Researcher: The surface our minibinder covers is a patch of strands and loops on bacteriophage lambda head decoration protein D, from Pseudovibrio.

The target sequence is: MSEKMRARDWSFLLSEASGNRSRESITMASGNSVVLAGTVIGEVTATEKFKPSPATGSDGSQVAKAILGQTVDTSGGDVDAVIVRRDAEVKKDLIVFDDSVNDDTKRAAKFEQLAASGVIVR

The 68-residue starting binder is: SVKKRVQKFVNQAHLYDYSDEEIIRKGKEILRRMPKSERQEFKEILYKLGELSGYFDPDYVYKKLQEV

Predicted complex (target, then binder):
């Protein structure tokens, strides 16, 4: 078994804006199991809660907006968490995708969506 | 609840990028102001969150917080 199966919180972060302004506190939606630090996440428009960003969908979360900074377990309900929301550079190799984002074309789309938030994948 | 108190503390640690030493210092401040009967529960929940996150060394932090 690999000893590095899961990235540590914040290990993906290469740079962020001064004064921690790249970070934001949000709610991770219940029912998404354990969501690992580095996971590409999107916002469900109706609830303003975040979840792993699927390749397709219609609830808003299919548009990647941020990267989860800390691993959380959502199986017991909604969980407040801290994310990278803007003005940051992140390590490509430490980014985690929803299972549905399973080819290079889908991943490239997520990078482009993140860039619109000011989160640059390197 | 103690769980909510710990979660709020941990979220602040992530938001402001606390070091292990800052977590210990601020954690001790919180513990000293808590009822003694709740202190062990705080320490245990914080330990579990450290194991989940990898953000701080849960063994080291837990050991230092036992001083209170």

How do they meet?

Modeller: Every structure and binding effect here comes from computation rather than measurement. The binder's first helix and following loop lie against target Trp10, Arg23, Glu24, Gln70, Asp80 and Val82. Its third helix and the next loop reach target Arg6, Asp9, Trp10 and Thr71. The starting binder is our reference until a design betters it.

Researcher: Any binding penalty from mutating the binder's glutamine 7 to methionine, asparagine 11 to phenylalanine and glutamate 51 to aspartate?

Modeller: Yes, a predicted penalty, with no reliable placement on the target. Binder Asn11 hydrogen-bonds to target Gln70 and the Asp80 backbone, which a phenyl ring cannot do. That may be the cost, since binder Gln7 only grazes the target and Glu51 makes no lasting contact.

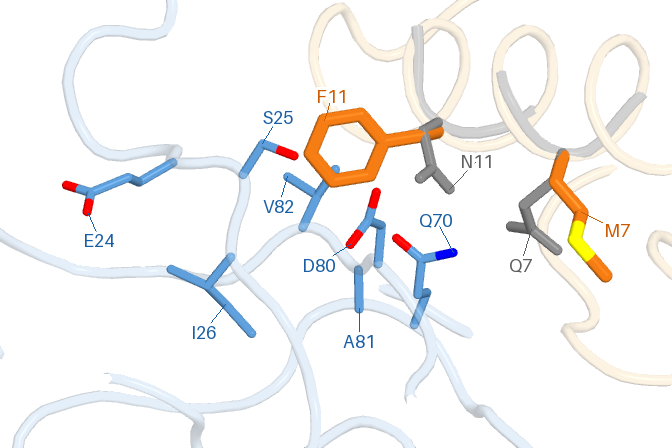
Asparagine 11 to phenylalanine and glutamine 7 to methionine, overlaid on the reference pose near target Gln70 and Asp80, with old side chains gray, new ones orange and target residues blue. These views use one predicted model apiece and draw its polar contacts as dashes; the description keeps to bonds found in a majority of the models.

Researcher: Would a design with histidine 14 to lysine, aspartate 17 to leucine and glycine 54 to serine be preferred?

Modeller: No, the reference is predicted to bind better. Binder His14 rests against target Trp10, Gln70 and Val82, and binder Asp17 forms a salt bridge with target Arg23. Adding positive charge near that arginine may hurt, but the new arrangement is uncertain.

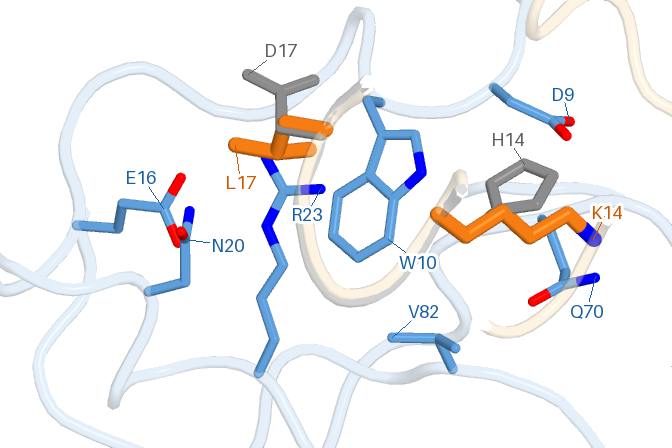
Histidine 14 to lysine and aspartate 17 to leucine, overlaid near target Trp10 and Arg23.

Researcher: What's the binding outcome of histidine 14 to leucine, leucine 15 to asparagine and glutamate 51 to tyrosine?

Modeller: A predicted reduction, without a dependable pose. Binder Leu15 nestles against target Arg23, Glu24 and Val82. Polar asparagine may suit that spot poorly, though the mutations' effects cannot be separated.

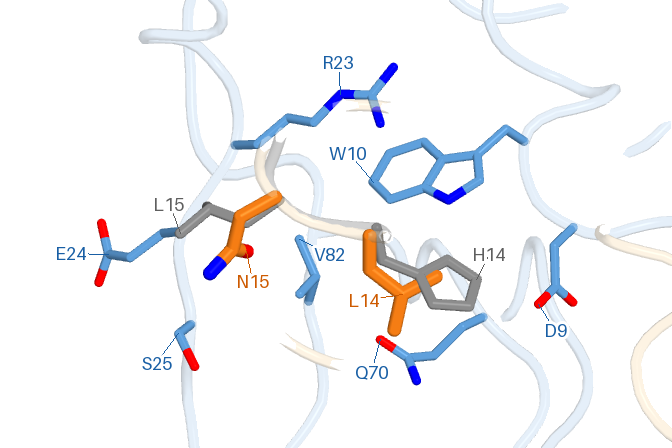
Histidine 14 to leucine and leucine 15 to asparagine, overlaid near target Arg23 and Val82.

Researcher: Any penalty from valine 10 to alanine, leucine 15 to isoleucine and leucine 52 to isoleucine?

Modeller: Yes, a computed penalty, and the docking is unclear. In the reference, binder Val10 has no stable target contact, while Leu52 meets target Arg6 and Thr71. All three positions stay nonpolar, so shape or helix stability may be responsible.

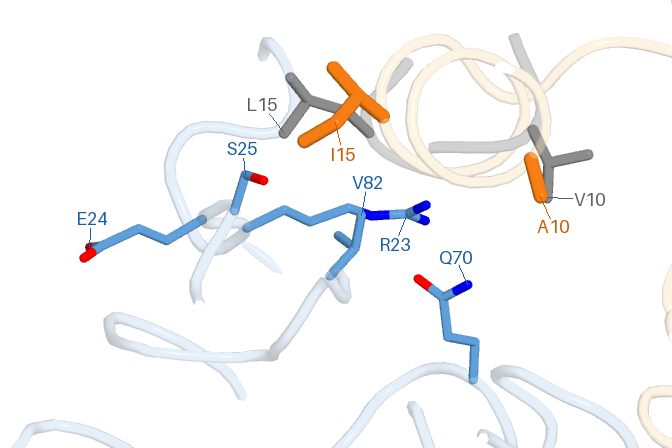
Leucine 15 to isoleucine and valine 10 to alanine, with target Arg23, Gln70 and Val82.

Researcher: Would histidine 14 to glutamine be preferred over the reference?

Modeller: Yes, it is predicted to bind far better and becomes the reference. Binder Gln14, in the first helix, keeps the packing against target Trp10 and Gln70 and its backbone bond to target Arg23. It gives up target Val82 but adds hydrogen bonds to Asp9 and Trp10, probably because a flexible amide reaches partners the ring cannot. Binder Tyr55 also gains a hydrogen bond to target Arg23.

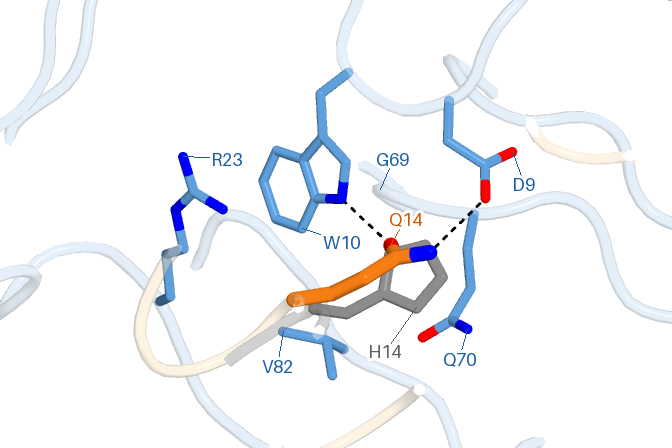
Histidine 14 to glutamine, with target Asp9, Trp10 and Gln70.

Researcher: What comes of asparagine 11 to aspartate, leucine 15 to lysine and tyrosine 55 to phenylalanine?

Modeller: A large reduction in predicted binding, with no trustworthy pose. Two neutral interface residues become charged, and binder Tyr55 loses the hydroxyl available to target Arg23. Any of these could contribute.

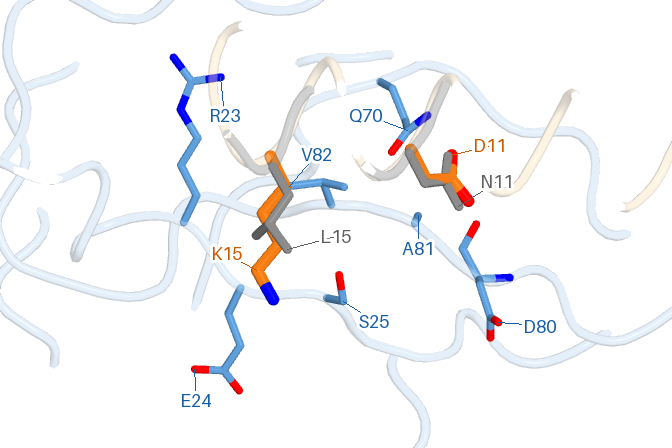
Asparagine 11 to aspartate and leucine 15 to lysine, overlaid near target Arg23 and Asp80.

Researcher: Any binding penalty from aspartate 17 to threonine?

Modeller: None predicted, and no bonus either, so the reference stays. This loop position loses its salt bridge to target Arg23, and binder Tyr55 loses its bond there too. A new hydrogen bond to target Asn20 and relief from the like charge of target Glu16 may compensate.

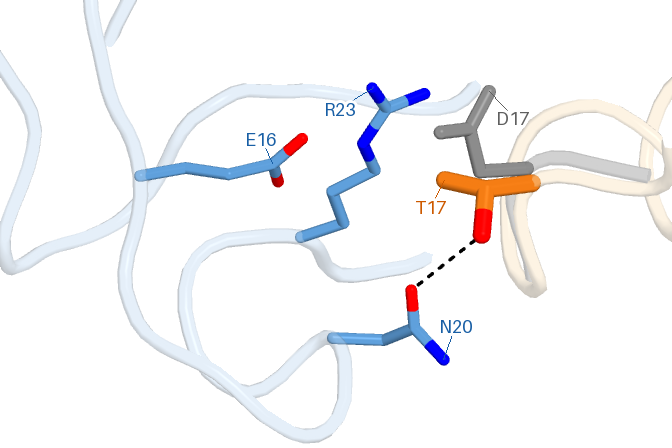
Aspartate 17 to threonine, with target Glu16, Asn20 and Arg23.

Researcher: Would glutamine 14 to proline, aspartate 17 to proline and leucine 52 to methionine engage the target better?

Modeller: No, the reference is expected to bind far better. This design cannot be placed with confidence. Proline lacks the amide of binder Gln14 and tends to break helices, a plausible part of the loss.

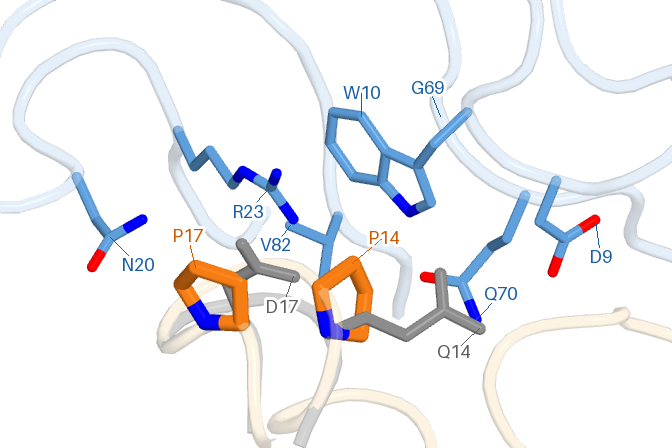
Glutamine 14 to proline and aspartate 17 to proline, overlaid near target Trp10 and Arg23.

Researcher: What's the outcome of glutamine 14 to glutamate, aspartate 17 to methionine and leucine 52 to isoleucine?

Modeller: No meaningful shift in computed binding, so none is kept. Binder Glu14 still hydrogen-bonds to target Trp10 but sits near negatively charged target Asp9, and binder Tyr55 loses its hydrogen bond. Packing may offset this: binder Met17 lies against target Gly19, Asn20 and Arg23, and binder Ile52 against target Arg6.

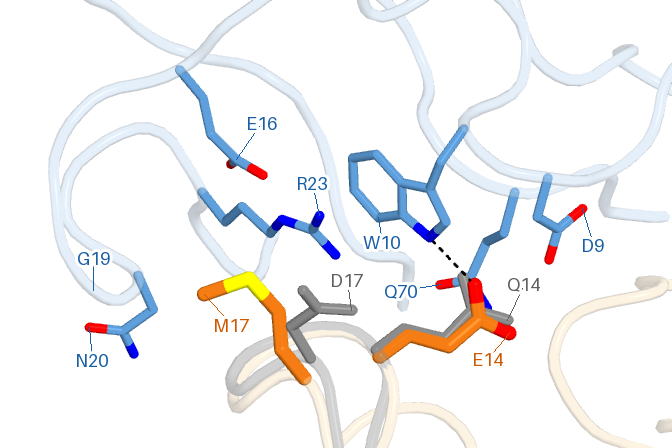
Glutamine 14 to glutamate and aspartate 17 to methionine, with target Asp9, Trp10 and Asn20.

Researcher: Any penalty from aspartate 17 to tyrosine?

Modeller: Yes, a large predicted one. Tyrosine hydrogen-bonds to target Glu16 and Arg23, and new packing appears elsewhere. The salt bridge goes, as do binder Tyr55's hydrogen bond and binder Leu15's contact with target Glu24. The ring may shift the binder, but the contacts don't explain so large a drop.

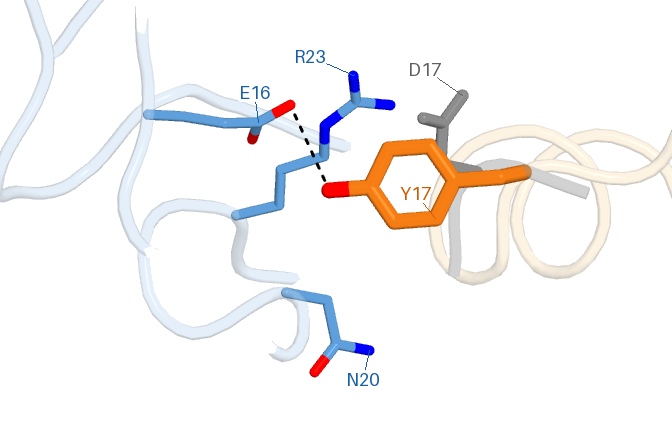
Aspartate 17 to tyrosine, with target Glu16, Asn20 and Arg23.

Researcher: Would leucine 52 to tryptophan be preferred?

Modeller: Yes, it is modelled as binding better and becomes the reference. Binder Leu52, in the third helix, only brushes target Arg6 once binder Gln14 is present. Tryptophan packs against target Arg6 and Thr71, hydrogen-bonds to the Thr71 backbone, and bonds to Arg6 through its own backbone. Its broad ring and hydrogen-bond donor apparently outweigh losing binder Tyr55's bond to target Arg23.

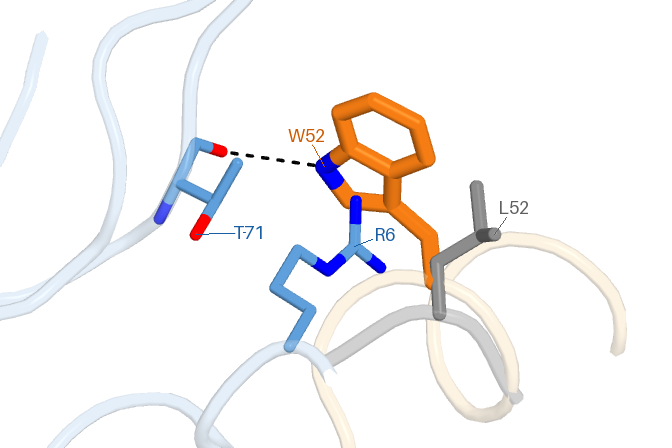
Leucine 52 to tryptophan, with target Arg6 and Thr71.

Researcher: What does serine 53 to asparagine do to binding?

Modeller: It gives a predicted reduction. Both residues touch target Asp9 and share a backbone-to-backbone hydrogen bond with it, so the contacts leave this unexplained.

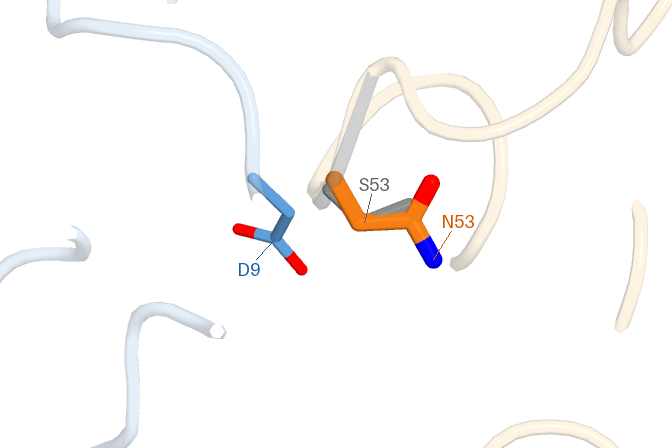
Serine 53 to asparagine, with target Asp9.

Researcher: Any penalty from aspartate 17 to asparagine, glycine 27 to alanine and phenylalanine 56 to tyrosine?

Modeller: None; it's a predicted bonus, and all three join the reference. Binder Asn17 stays against target Arg23, shedding both the salt bridge and the like charge near target Glu16. Binder positions 27 and 56 make no persistent target contact, though alanine may steady the second helix. No single mutation can take the credit.

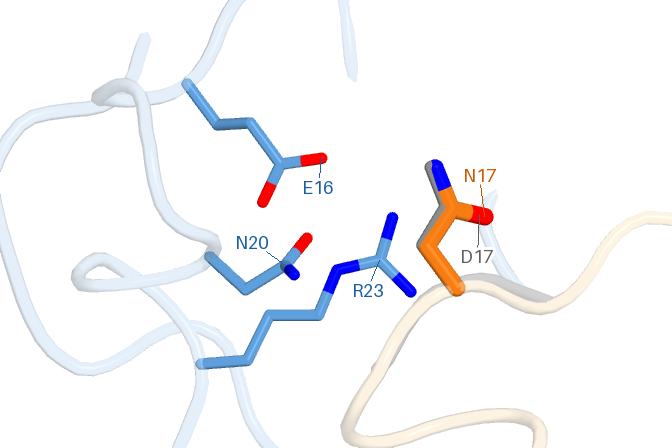
Aspartate 17 to asparagine, with target Glu16 and Arg23.

Researcher: Would asparagine 11 to tyrosine be preferred?

Modeller: No, the reference is predicted to bind far better, and this design finds no convincing pose. The bulky ring probably cannot reproduce the short amide's hydrogen bonds to target Gln70 and Asp80.

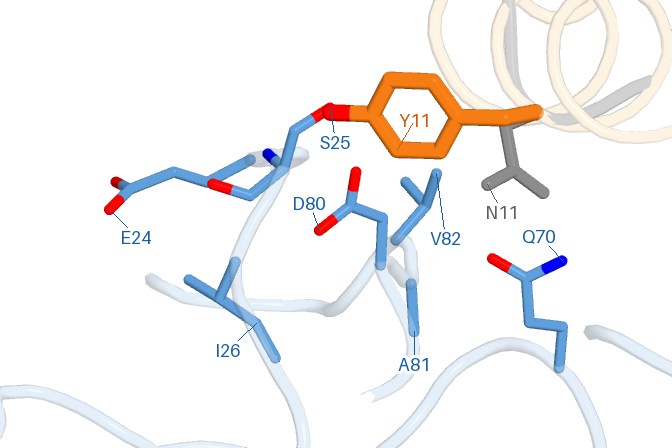
Asparagine 11 to tyrosine, overlaid near target Gln70 and Asp80.

Researcher: What's the outcome of combining asparagine 11 to tyrosine, glutamine 14 to glutamate and serine 53 to tyrosine?

Modeller: A large reduction in expected binding, again with uncertain placement. Binder Tyr11 is very costly alone, so this says little about the other two mutations, both beside target Asp9.

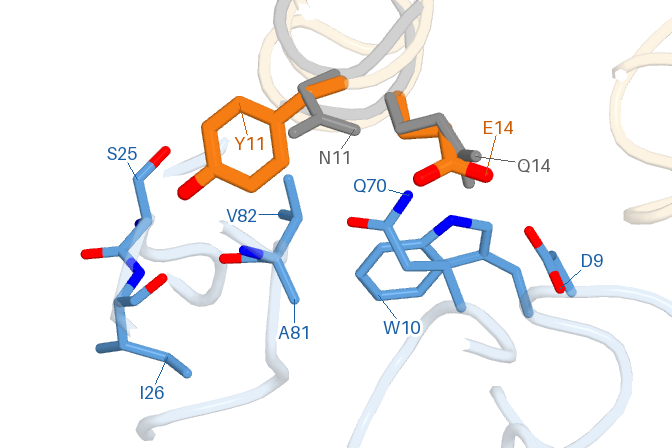
Glutamine 14 to glutamate and asparagine 11 to tyrosine, overlaid near target Asp9, Trp10 and Gln70.

Researcher: Any penalty from arginine 5 to glutamate?

Modeller: None computed, nor any bonus, so the reference stands. Neither side chain at this first-helix position steadily touches the target, which probably makes the charge reversal tolerable.

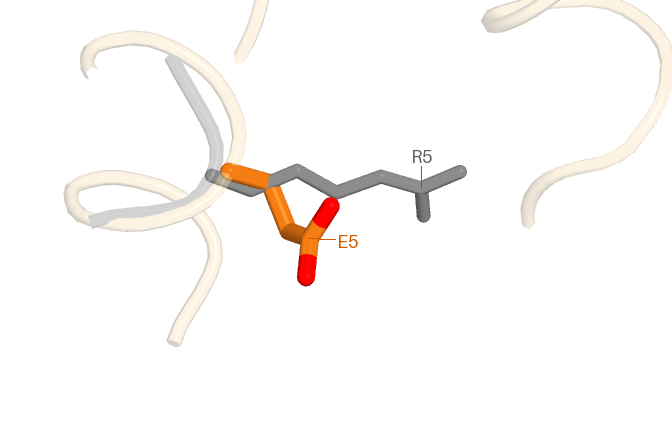
Arginine 5 to glutamate, with no target residue close enough to draw.

Researcher: Would leucine 15 to tryptophan be preferred?

Modeller: No, modelled binding is far better for the reference. Tryptophan keeps target Glu24 but trades Arg23 and Val82 for Asn20 and Ser25, suggesting it is too large for leucine's seat.

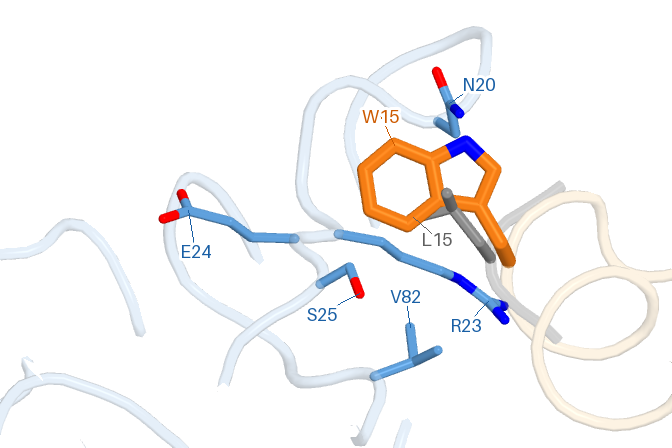
Leucine 15 to tryptophan, with target Asn20, Arg23, Glu24, Ser25 and Val82.

Researcher: Which design is best overall?

Modeller: The one carrying histidine 14 to glutamine, aspartate 17 to asparagine, glycine 27 to alanine, leucine 52 to tryptophan and phenylalanine 56 to tyrosine. It is predicted to bind far better than the start, with a confidently modelled interface.

Its sequence is: SVKKRVQKFVNQAQLYNYSDEEIIRKAKEILRRMPKSERQEFKEILYKLGEWSGYYDPDYVYKKLQEV

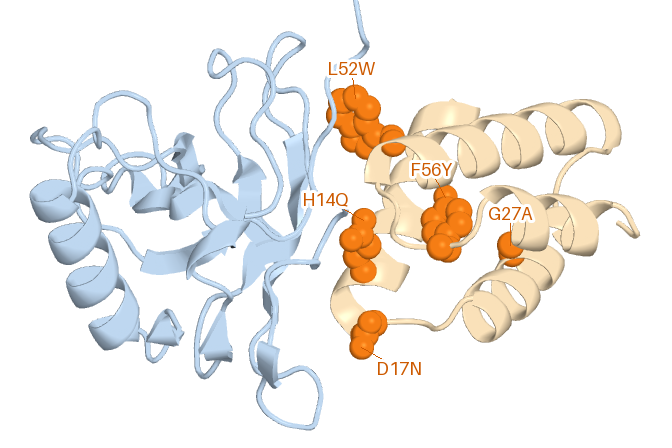
The final complex, with the target pale blue, the binder pale orange and the changed side chains as orange spheres.

Researcher: What does this target want from a binder?

Modeller: In the first helix, the predictions favor two neutral amides and a medium nonpolar side chain: Asn11 for target Gln70 and Asp80, Gln14 for target Asp9 and Trp10, and Leu15 for target Arg23, Glu24 and Val82. Further along, they favor a large Trp52 against target Arg6, Thr71 and Val72 and a small Ser53 beside target Asp9, with binder Tyr55 retained against target Trp10. Binder position 17 can touch target Arg23 without needing a salt bridge. They disfavor bulky aromatics at binder positions 11, 15 and 17 and, less certainly because those mutations come in groups, charges at 11 and 15 or prolines at 14 and 17.